Antibody substitutions against a RelE/StbE family toxin

The binder covers a largely helical surface where aromatic and aliphatic side chains lie among charged ones. That surface belongs to a bacterial addiction module toxin of the RelE/StbE family, and the binder is an antibody Fv. Nothing here is measured: both the structures and the outcomes are computed predictions.

Target sequence: MLKIKYHNLFKKDFKKLVKNGFDDSLLSEVITTLRKQEPLEPKYKDHSLKGKWKPHRECHIKPDVLLVYLIKDDTLILSRLCSHSDL

Starting design: VH: EVQLVQSGAEVKKPGSSVKVSCKASGGTDDIYVTSWVRQAPGQGLEWMGGIITFIDLANYAQKFQGRVTITADESTSTAYMELSSLRSEDTAVYYCARQAIFNRLPTFKSWGQGTLVTVSS VL: NFMLTQPHSVSESPGKTVTISCTRSSGSITLKYIYWYQQRPGSAPTTVIYRDKDRPSGVPDRFSGSIDSSSNSASLTISGLKTEDEADYYCQSDGEQRYVEVFGGGTKLTVL

Co-folded model of the target and the binder:
């Protein structure tokens, strides 16, 4: 399984969402699948990001909650947990 | 493998406070919930509250609201539980336990050894 | 929050099978994962079942967990009972609020 690292912005994003009632069990399932390097189910709409976020990927934990992540050097890096407007 | 070591047993008088510590060793960069659970003599396990250390978010059982404070110090990997206005009914073994939030495999609580708090006049 | 109700005690002979129930008082048992802890006298609890039915490494496969939505309960089943299984057993789930925990009252298992 991949190692995991948390960007400071992800930590701030997660804190904000959890305080507002976010169900992090949905996030835990996705993180486990990504750490195994297995494909996400189609409902998560996993895809590559462009521009300043390249080569990051994003997936939809919920319609209004995106996980922005990068896999590098045997490490899953969690960068953001936010809406499209925050990107 | 996380190991949890708690502070030593304490004898307290009614009306005083106690602060129990729980130091983790062998931890990783994972995000944890640290829970406090007590057990009075011959009784069952009773959840008191818990804290998500890295976001400093604590929740308390309604029974203990106003008397319990749970804090954490990330720099020392130590969580604390302080119980105020002690009564004889607070005599119990106090356990800390820790569980990773995002590690589904395996995700079990690791338990401290327990701290006996005796409240007597 | 809801309550998790367990029988106060159960007993059975070595080699036999015992089932310990854990009944949720309100809301569906299927809404939250169920965990089971074993506590021997003088010791801290240890996990024998997590996430309804999964066993930690080192826990024998004679320990199994199950969920019954019709009775709104979880069960811990121990087959091939051994004298070392004599302990207190607790079920636990998350509460209705985030990061709140609910423990069952505990069941004393006696192996006669």
């Amino acid at each position: 399984m991949l190692k995991i690292k948390y960007h400071n912005l992800f930590k701030k994003d997660f804190k904000k969402l959890v305080k507002n009632g976010f169900d992090d069990s949905l996030l835990s399932e996705v993180i486990t699948t990504l750490r195994k390097q297995e494909p996400l189910e189609p409902k998560y709409k996993d895809h590559s990001l462009k521009g300043k976020w390249k080569p990051h990927r994003e997936c939809h934990i919920k319609p209004d909650v995106l996980l922005v992540y990068l896999i590098k050097d045997d490490t899953l890096i969690l960068s953001r947990l936010c809406s499209h407007s925050d990107l | 493998e996380v190991q949890l070591v708690q502070s030593g047993a304490e004898v307290k008088k009614p009306g005083s406070s106690v602060k129990v510590s729980c130091k983790a060793s062998g931890g990783t960069d994972d995000i944890y919930v640290t829970s406090w659970v007590r057990q009075a003599p011959g009784q069952g396990l009773e959840w008191m509250g818990g804290i998500i250390t890295f976001i400093d978010l604590a929740n308390y059982a309604q029974k203990f609201q106003g008397r319990v404070t749970i804090t954490a110090d990330e720099s020392t990997s130590t969580a604390y539980m302080e119980l105020s206005s002690l009564r004889s009914e607070d005599t119990a073994v106090y356990y800390c336990a820790r569980q990773a939030i995002f590690n589904r495999l395996p995700t079990f609580k690791s338990w401290g050894q327990g701290t006996l708090v005796t409240v007597s006049s | 929050n809801f309550m998790l109700t367990q029988p106060h005690s159960v007993s059975e002979s070595p080699g036999k099978t015992v089932t310990i129930s854990c009944t949720r008082s309100s809301g569906s048992i299927t809404l939250k994962y169920i965990y089971w802890y074993q506590q021997r006298p003088g010791s801290a609890p240890t996990t024998v079942i997590y996430r309804d039915k999964d066993r930690p490494s080192g826990v024998p496969d004679r320990f199994s967990g199950s969920i019954d939505s019709s009775s709104n309960s979880a069960s811990l089943t121990i087959s091939g009972l051994k004298t070392e299984d004599e302990a207190d057993y607790y079920c636990q789930s998350d509460g209705e609020q985030r990061y709140v925990e609910v423990f069952g009252g505990g069941t004393k298992l006696t192996v006669l």

Numbering runs sequentially along each chain and follows no antibody scheme. Each mutant is made from the running best and compared with it.

Heavy-chain I55, in CDR-H2, lies against target F14, K15 and V18, while light-chain Y99, in CDR-L3, hydrogen-bonds to target D24. Would heavy-chain I55->W with light-chain Y99->N make a stronger or a weaker candidate? Far weaker, the prediction says. No reliable pose emerges, so the new contacts are unknown, though tryptophan may be too bulky and asparagine too short.

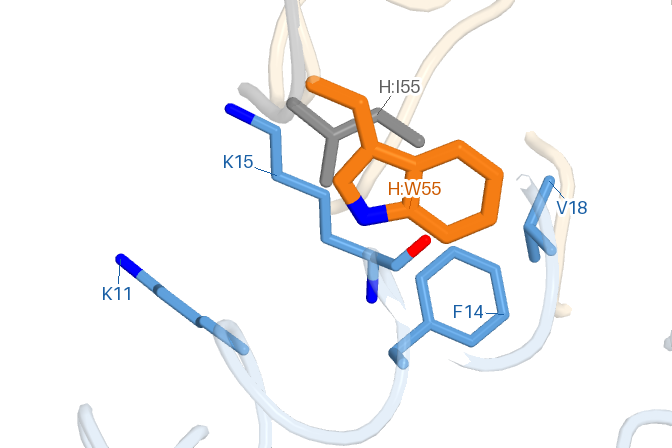
Heavy-chain I55->W laid onto the earlier pose, with the old side chain gray, the new one orange, and target K11, F14, K15 and V18 blue. Dashes in these pictures mark polar contacts in a single prediction; the text counts only contacts that most of the models share.

Heavy-chain I31, in CDR-H1, rests on target Y6, and heavy-chain I101, in CDR-H3, grazes target D24 and S28. Would heavy-chain I31->Y and I101->S hurt binding? No, little effect is predicted, and neither is kept. The tyrosine reaches target Y6 and F14, the serine brushes target R35, and heavy-chain D29 gains a salt bridge to that arginine. Heavy-chain R104 leaves target T32, so gains and losses may cancel.

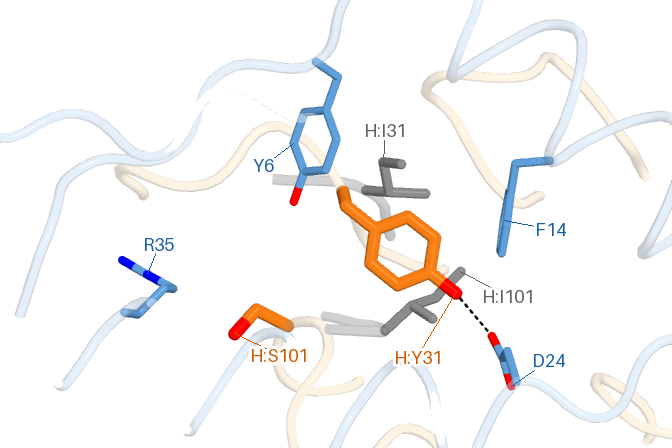
Heavy-chain I31->Y and I101->S with target Y6, F14, D24 and R35.

Neither heavy-chain P106, in CDR-H3, nor light-chain Q97, in CDR-L3, touches the target consistently. What's the verdict on heavy-chain P106->R with light-chain Q97->R? Favorable: stronger predicted binding, and this becomes the running best. Heavy-chain R106 only skims target D24 and S28, and light-chain R97 makes no lasting contact. Elsewhere, heavy-chain D30 gains a salt bridge to target R35, while heavy-chain F54 and R104 settle against target Y6 and E29, respectively. Added positive charge may suit the nearby acidic residues, or removing proline may let the loop adjust.

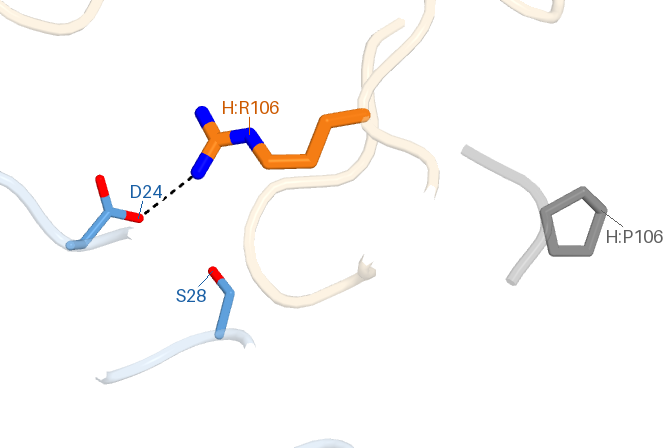
Heavy-chain P106->R near target D24 and S28, with the old binder laid onto the new pose.

Heavy-chain R104, in CDR-H3, now forms a salt bridge with target E29 and leans on T32, while heavy-chain R106 skims target D24 and S28. Would heavy-chain R104->K and R106->G strengthen or weaken binding? Weaken it, as modelled. The lysine keeps target T32 but loses E29 and remains near the like charge of target K36, and the glycine has no stable contact. Positive charge alone seems insufficient at heavy-chain 104, although either substitution could carry the cost.

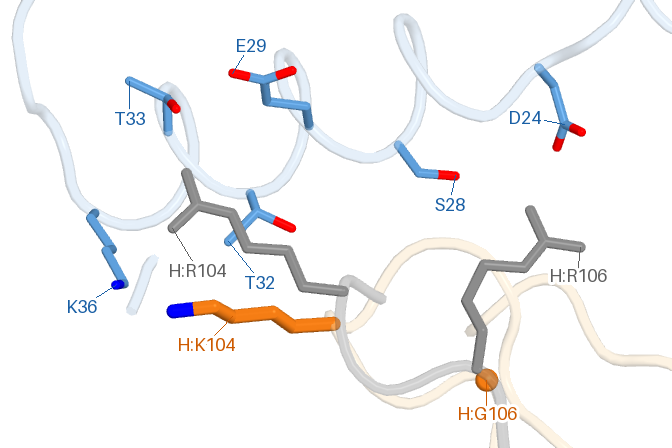
Heavy-chain R104->K and R106->G with target D24, S28, E29, T32 and K36.

Heavy-chain D29, in CDR-H1, lightly touches target K3, I4 and R35. Heavy-chain I55 fits against target K11, F14 and K15, with a backbone hydrogen bond to the last. Would heavy-chain D29->N and I55->N hurt binding? Yes, they are predicted to. Heavy-chain N29 just brushes target Y6, and heavy-chain N55 holds only target K15. The salt bridge to target E29 also goes. A polar amide probably covers the target's aromatic ring less well than isoleucine does.

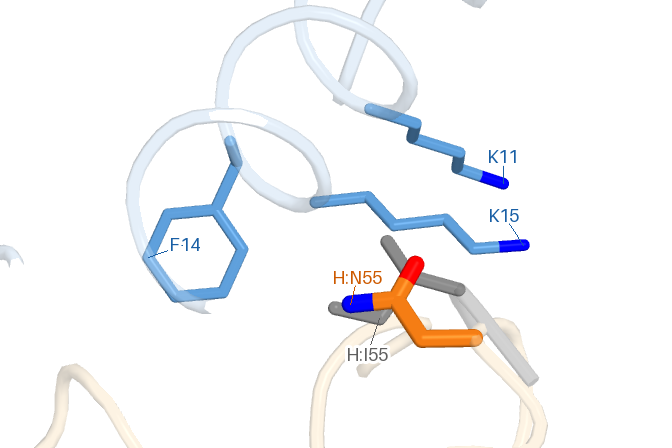
Heavy-chain I55->N with target K11, F14 and K15.

With heavy-chain I55 on target K11, F14 and K15, and heavy-chain R104 on target E29 and T32, what's the verdict on heavy-chain I55->Y and R104->S? Very unfavorable: much weaker predicted binding. The tyrosine touches target F14 and K15 and hydrogen-bonds to the backbone of K11, but the serine finds no steady partner. Links to target Y6, S28 and R35 are lost elsewhere, suggesting a disturbance across the heavy-chain loops.

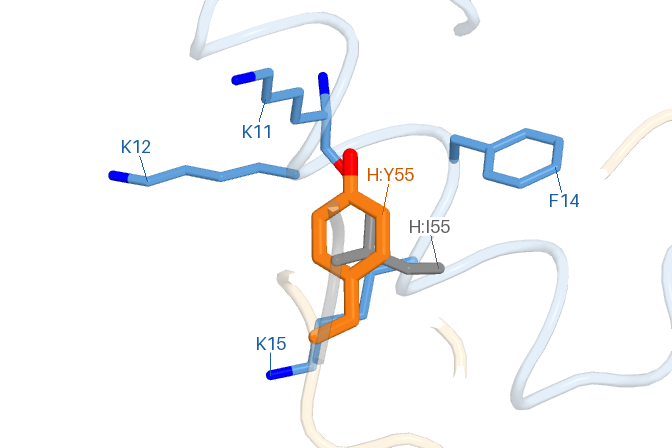
Heavy-chain I55->Y with target K11, K12, F14 and K15.

Light-chain Y99 lies against target V18 and bonds to D24, while heavy-chain I55 covers target K11, F14 and K15. Would heavy-chain I55->W with light-chain Y99->L be a stronger or a weaker candidate? Far weaker, by prediction, and the model cannot place it confidently. Tryptophan has now fared badly with different partners, which casts suspicion on its bulk, but both mutants also remove the light-chain tyrosine.

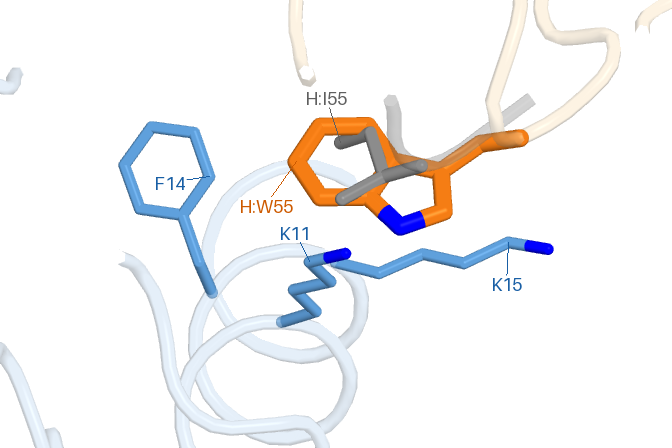
Heavy-chain I55->W with target K11, F14 and K15.

Heavy-chain F102, in CDR-H3, nestles among target Y6, F10, F14, L27 and I31, and heavy-chain R104 holds target E29 and T32. Would heavy-chain F102->Y and R104->G hurt binding? Yes, a loss is expected. The tyrosine retains only target I31, and the glycine scarcely reaches target S28. A hydroxyl may be unwelcome in this nonpolar cluster, though losing the arginine could matter as much.

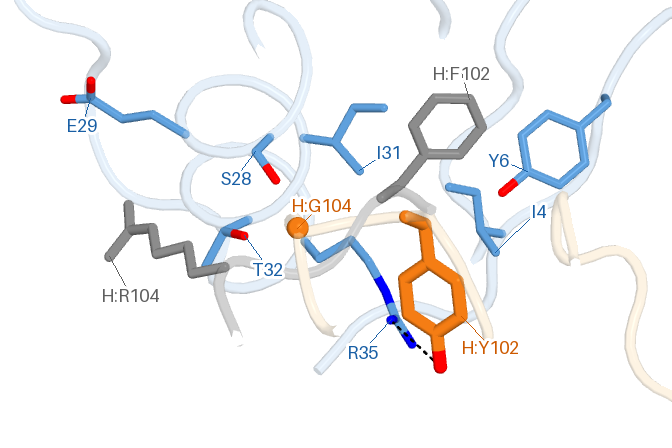
Heavy-chain F102->Y and R104->G with target Y6, S28, E29, I31 and T32.

Heavy-chain F102 occupies that cluster and shares target F14 with heavy-chain I55. What's the verdict on heavy-chain I55->Y and F102->I? Strongly unfavorable: far weaker computed binding. The isoleucine keeps most of the cluster but misses target L27, the tyrosine lies on target K11 and K15 without F14, and the salt bridges to target E29 and R35 disappear. Plenty of contact remains, so the trouble may be a poorer fit of shapes.

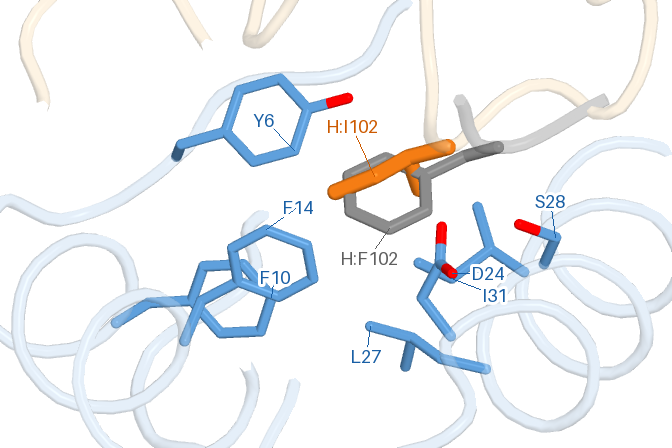
Heavy-chain F102->I with target Y6, F10, F14, L27, S28 and I31.

Heavy-chain N103, in CDR-H3, grazes target S28 and T32, and light-chain Y99 engages target V18 and D24. Would heavy-chain N103->H with light-chain Y99->L bind more strongly or more weakly? More weakly, the model predicts. Neither new side chain keeps a regular contact, and heavy-chain R104 lets go of target E29. Leucine lacks tyrosine's reach and hydroxyl, which plausibly explains part of the loss.

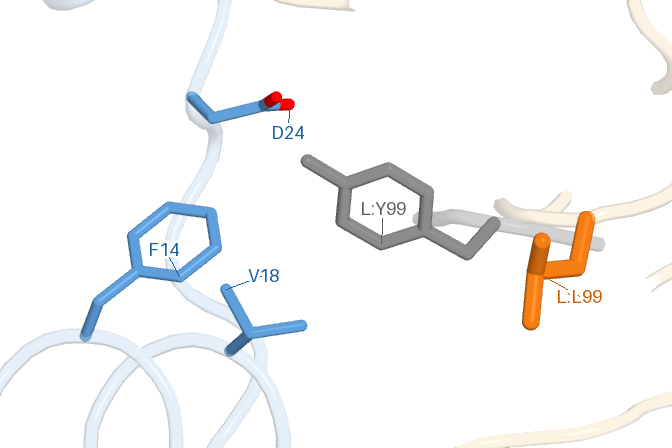
Light-chain Y99->L with target F14, V18 and D24.

Heavy-chain D30, in CDR-H1, pairs with target R35, and heavy-chain I101 makes a backbone hydrogen bond to target S28. Would heavy-chain D30->E and I101->R hurt binding? Yes, according to the prediction. Both interactions survive, and the arginine adds a salt bridge to target D24. However, light-chain R98 loses its own bridge to that aspartate, so the new pair may merely displace an existing one.

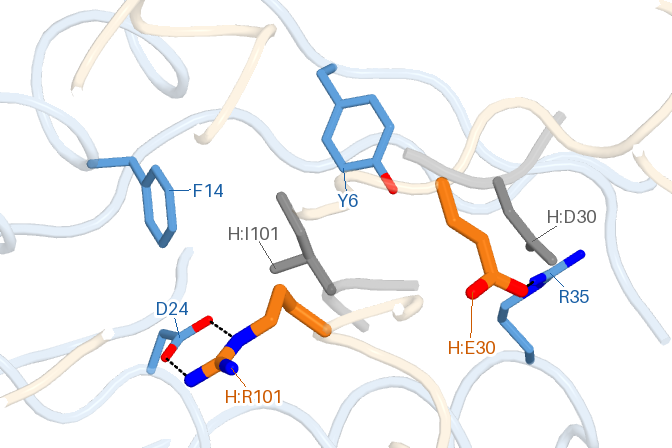
Heavy-chain I101->R and D30->E with target Y6, F14, D24 and R35.

Heavy-chain I55 sits against target K11, F14 and K15, whereas heavy-chain N103 hardly meets target S28 and T32. What's the verdict on heavy-chain I55->Y and N103->L? Very unfavorable: much weaker modelled binding. There is no dependable pose to explain it, but every mutant so far with an aromatic ring at heavy-chain 55 shows a large drop.

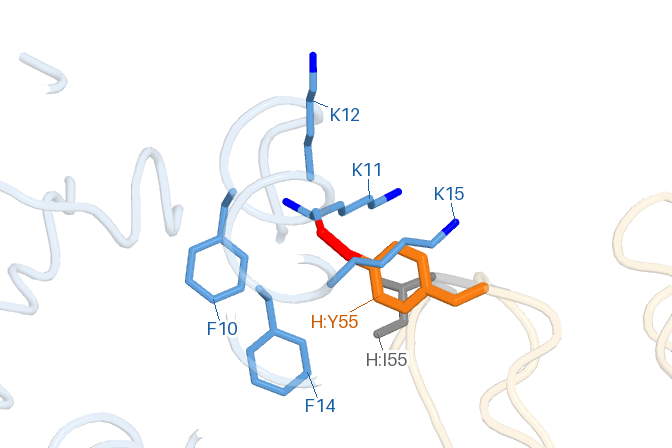
Heavy-chain I55->Y with target F10, K11, K12, F14 and K15.

Heavy-chain I101 bonds through its backbone to target S28, and light-chain D52, in CDR-L2, has no consistent contact. Would heavy-chain I101->L with light-chain D52->N be a stronger or a weaker candidate? Stronger, as predicted, and it becomes the running best. The leucine reaches target F14. Heavy-chain D29 and F54 gain backbone hydrogen bonds to target R35 and K11, respectively, and heavy-chain I31 meets target I4. Leucine's different branching may seat the loops better, though removing the light-chain negative charge could also help.

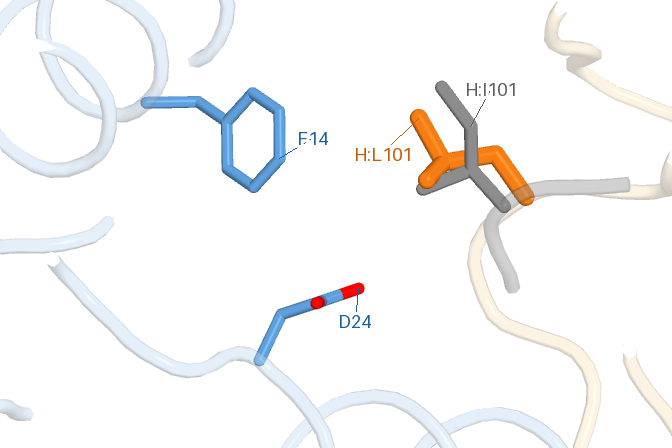
Heavy-chain I101->L with target F14 and D24.

Heavy-chain F102 now lies among target F10, F14, L27, I31 and L78, and heavy-chain I55 still covers target K11, F14 and K15. Would heavy-chain I55->Y and F102->G hurt binding? Yes, severely, the model predicts. No trustworthy pose results. Glycine presumably leaves the nonpolar cluster unfilled, compounding any misfit from the tyrosine.

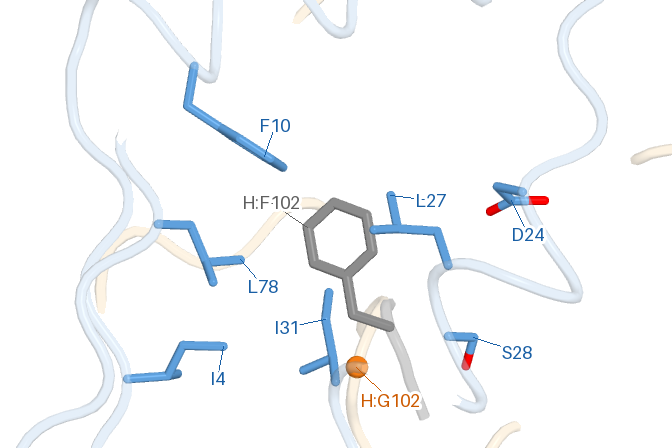
Heavy-chain F102->G with target F10, L27, I31 and L78.

Heavy-chain F54, in CDR-H2, spans target Y6, F10, K11 and F14, beside heavy-chain I55 on target K11, F14 and K15. What's the verdict on heavy-chain F54->I and I55->M? Strongly unfavorable: far weaker predicted binding. The isoleucine touches only target K11, while the methionine keeps target F14 and the backbone bond to K15. Both replacements are hydrophobic, so shape probably matters here too.

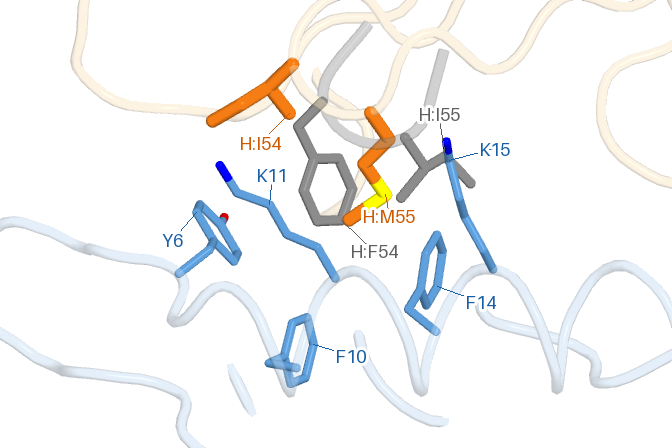
Heavy-chain F54->I and I55->M with target Y6, F10, K11, F14 and K15.

The best design overall carries heavy-chain I101->L and P106->R with light-chain D52->N and Q97->R. It is predicted to bind far better than the starting design, and its interface is modelled with confidence.

Final design: VH: EVQLVQSGAEVKKPGSSVKVSCKASGGTDDIYVTSWVRQAPGQGLEWMGGIITFIDLANYAQKFQGRVTITADESTSTAYMELSSLRSEDTAVYYCARQALFNRLRTFKSWGQGTLVTVSS VL: NFMLTQPHSVSESPGKTVTISCTRSSGSITLKYIYWYQQRPGSAPTTVIYRNKDRPSGVPDRFSGSIDSSSNSASLTISGLKTEDEADYYCQSDGERRYVEVFGGGTKLTVL

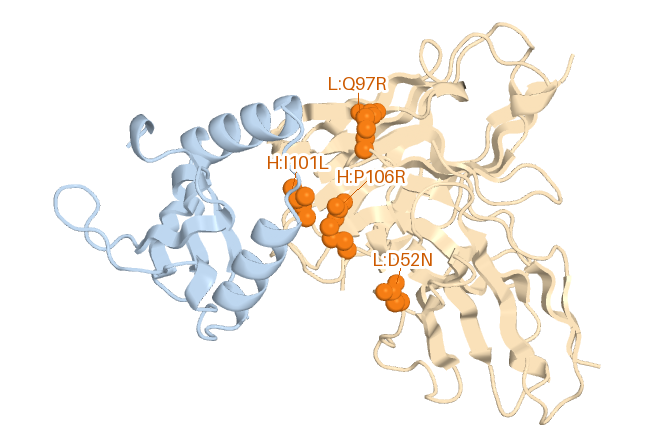
The final complex, with the target pale blue, the binder pale orange and the side chains that differ from the start as orange spheres.

What does this target want from a binder? The predictions favor well-fitted nonpolar side chains around target F14: phenylalanine at heavy-chain 54 and 102, a compact isoleucine at heavy-chain 55, and leucine at heavy-chain 101. Heavy-chain I31 and L57 extend the cover toward target I4 and V18. Around this center they favor complementary polar groups, with heavy-chain D30 facing target R35, heavy-chain R104 facing target E29, light-chain R98 facing target D23 and D24, and light-chain Y99 hydrogen-bonding to target D24. Both improvements also make the binder more positive at positions with little or no direct contact.

The predictions argue against aromatic bulk at heavy-chain 55 above all, and against replacing either phenylalanine, shortening heavy-chain R104 or light-chain Y99, or adding a charge that competes for an already paired partner. Because every mutant carries two substitutions, these preferences are inferred from patterns, and none is established in isolation.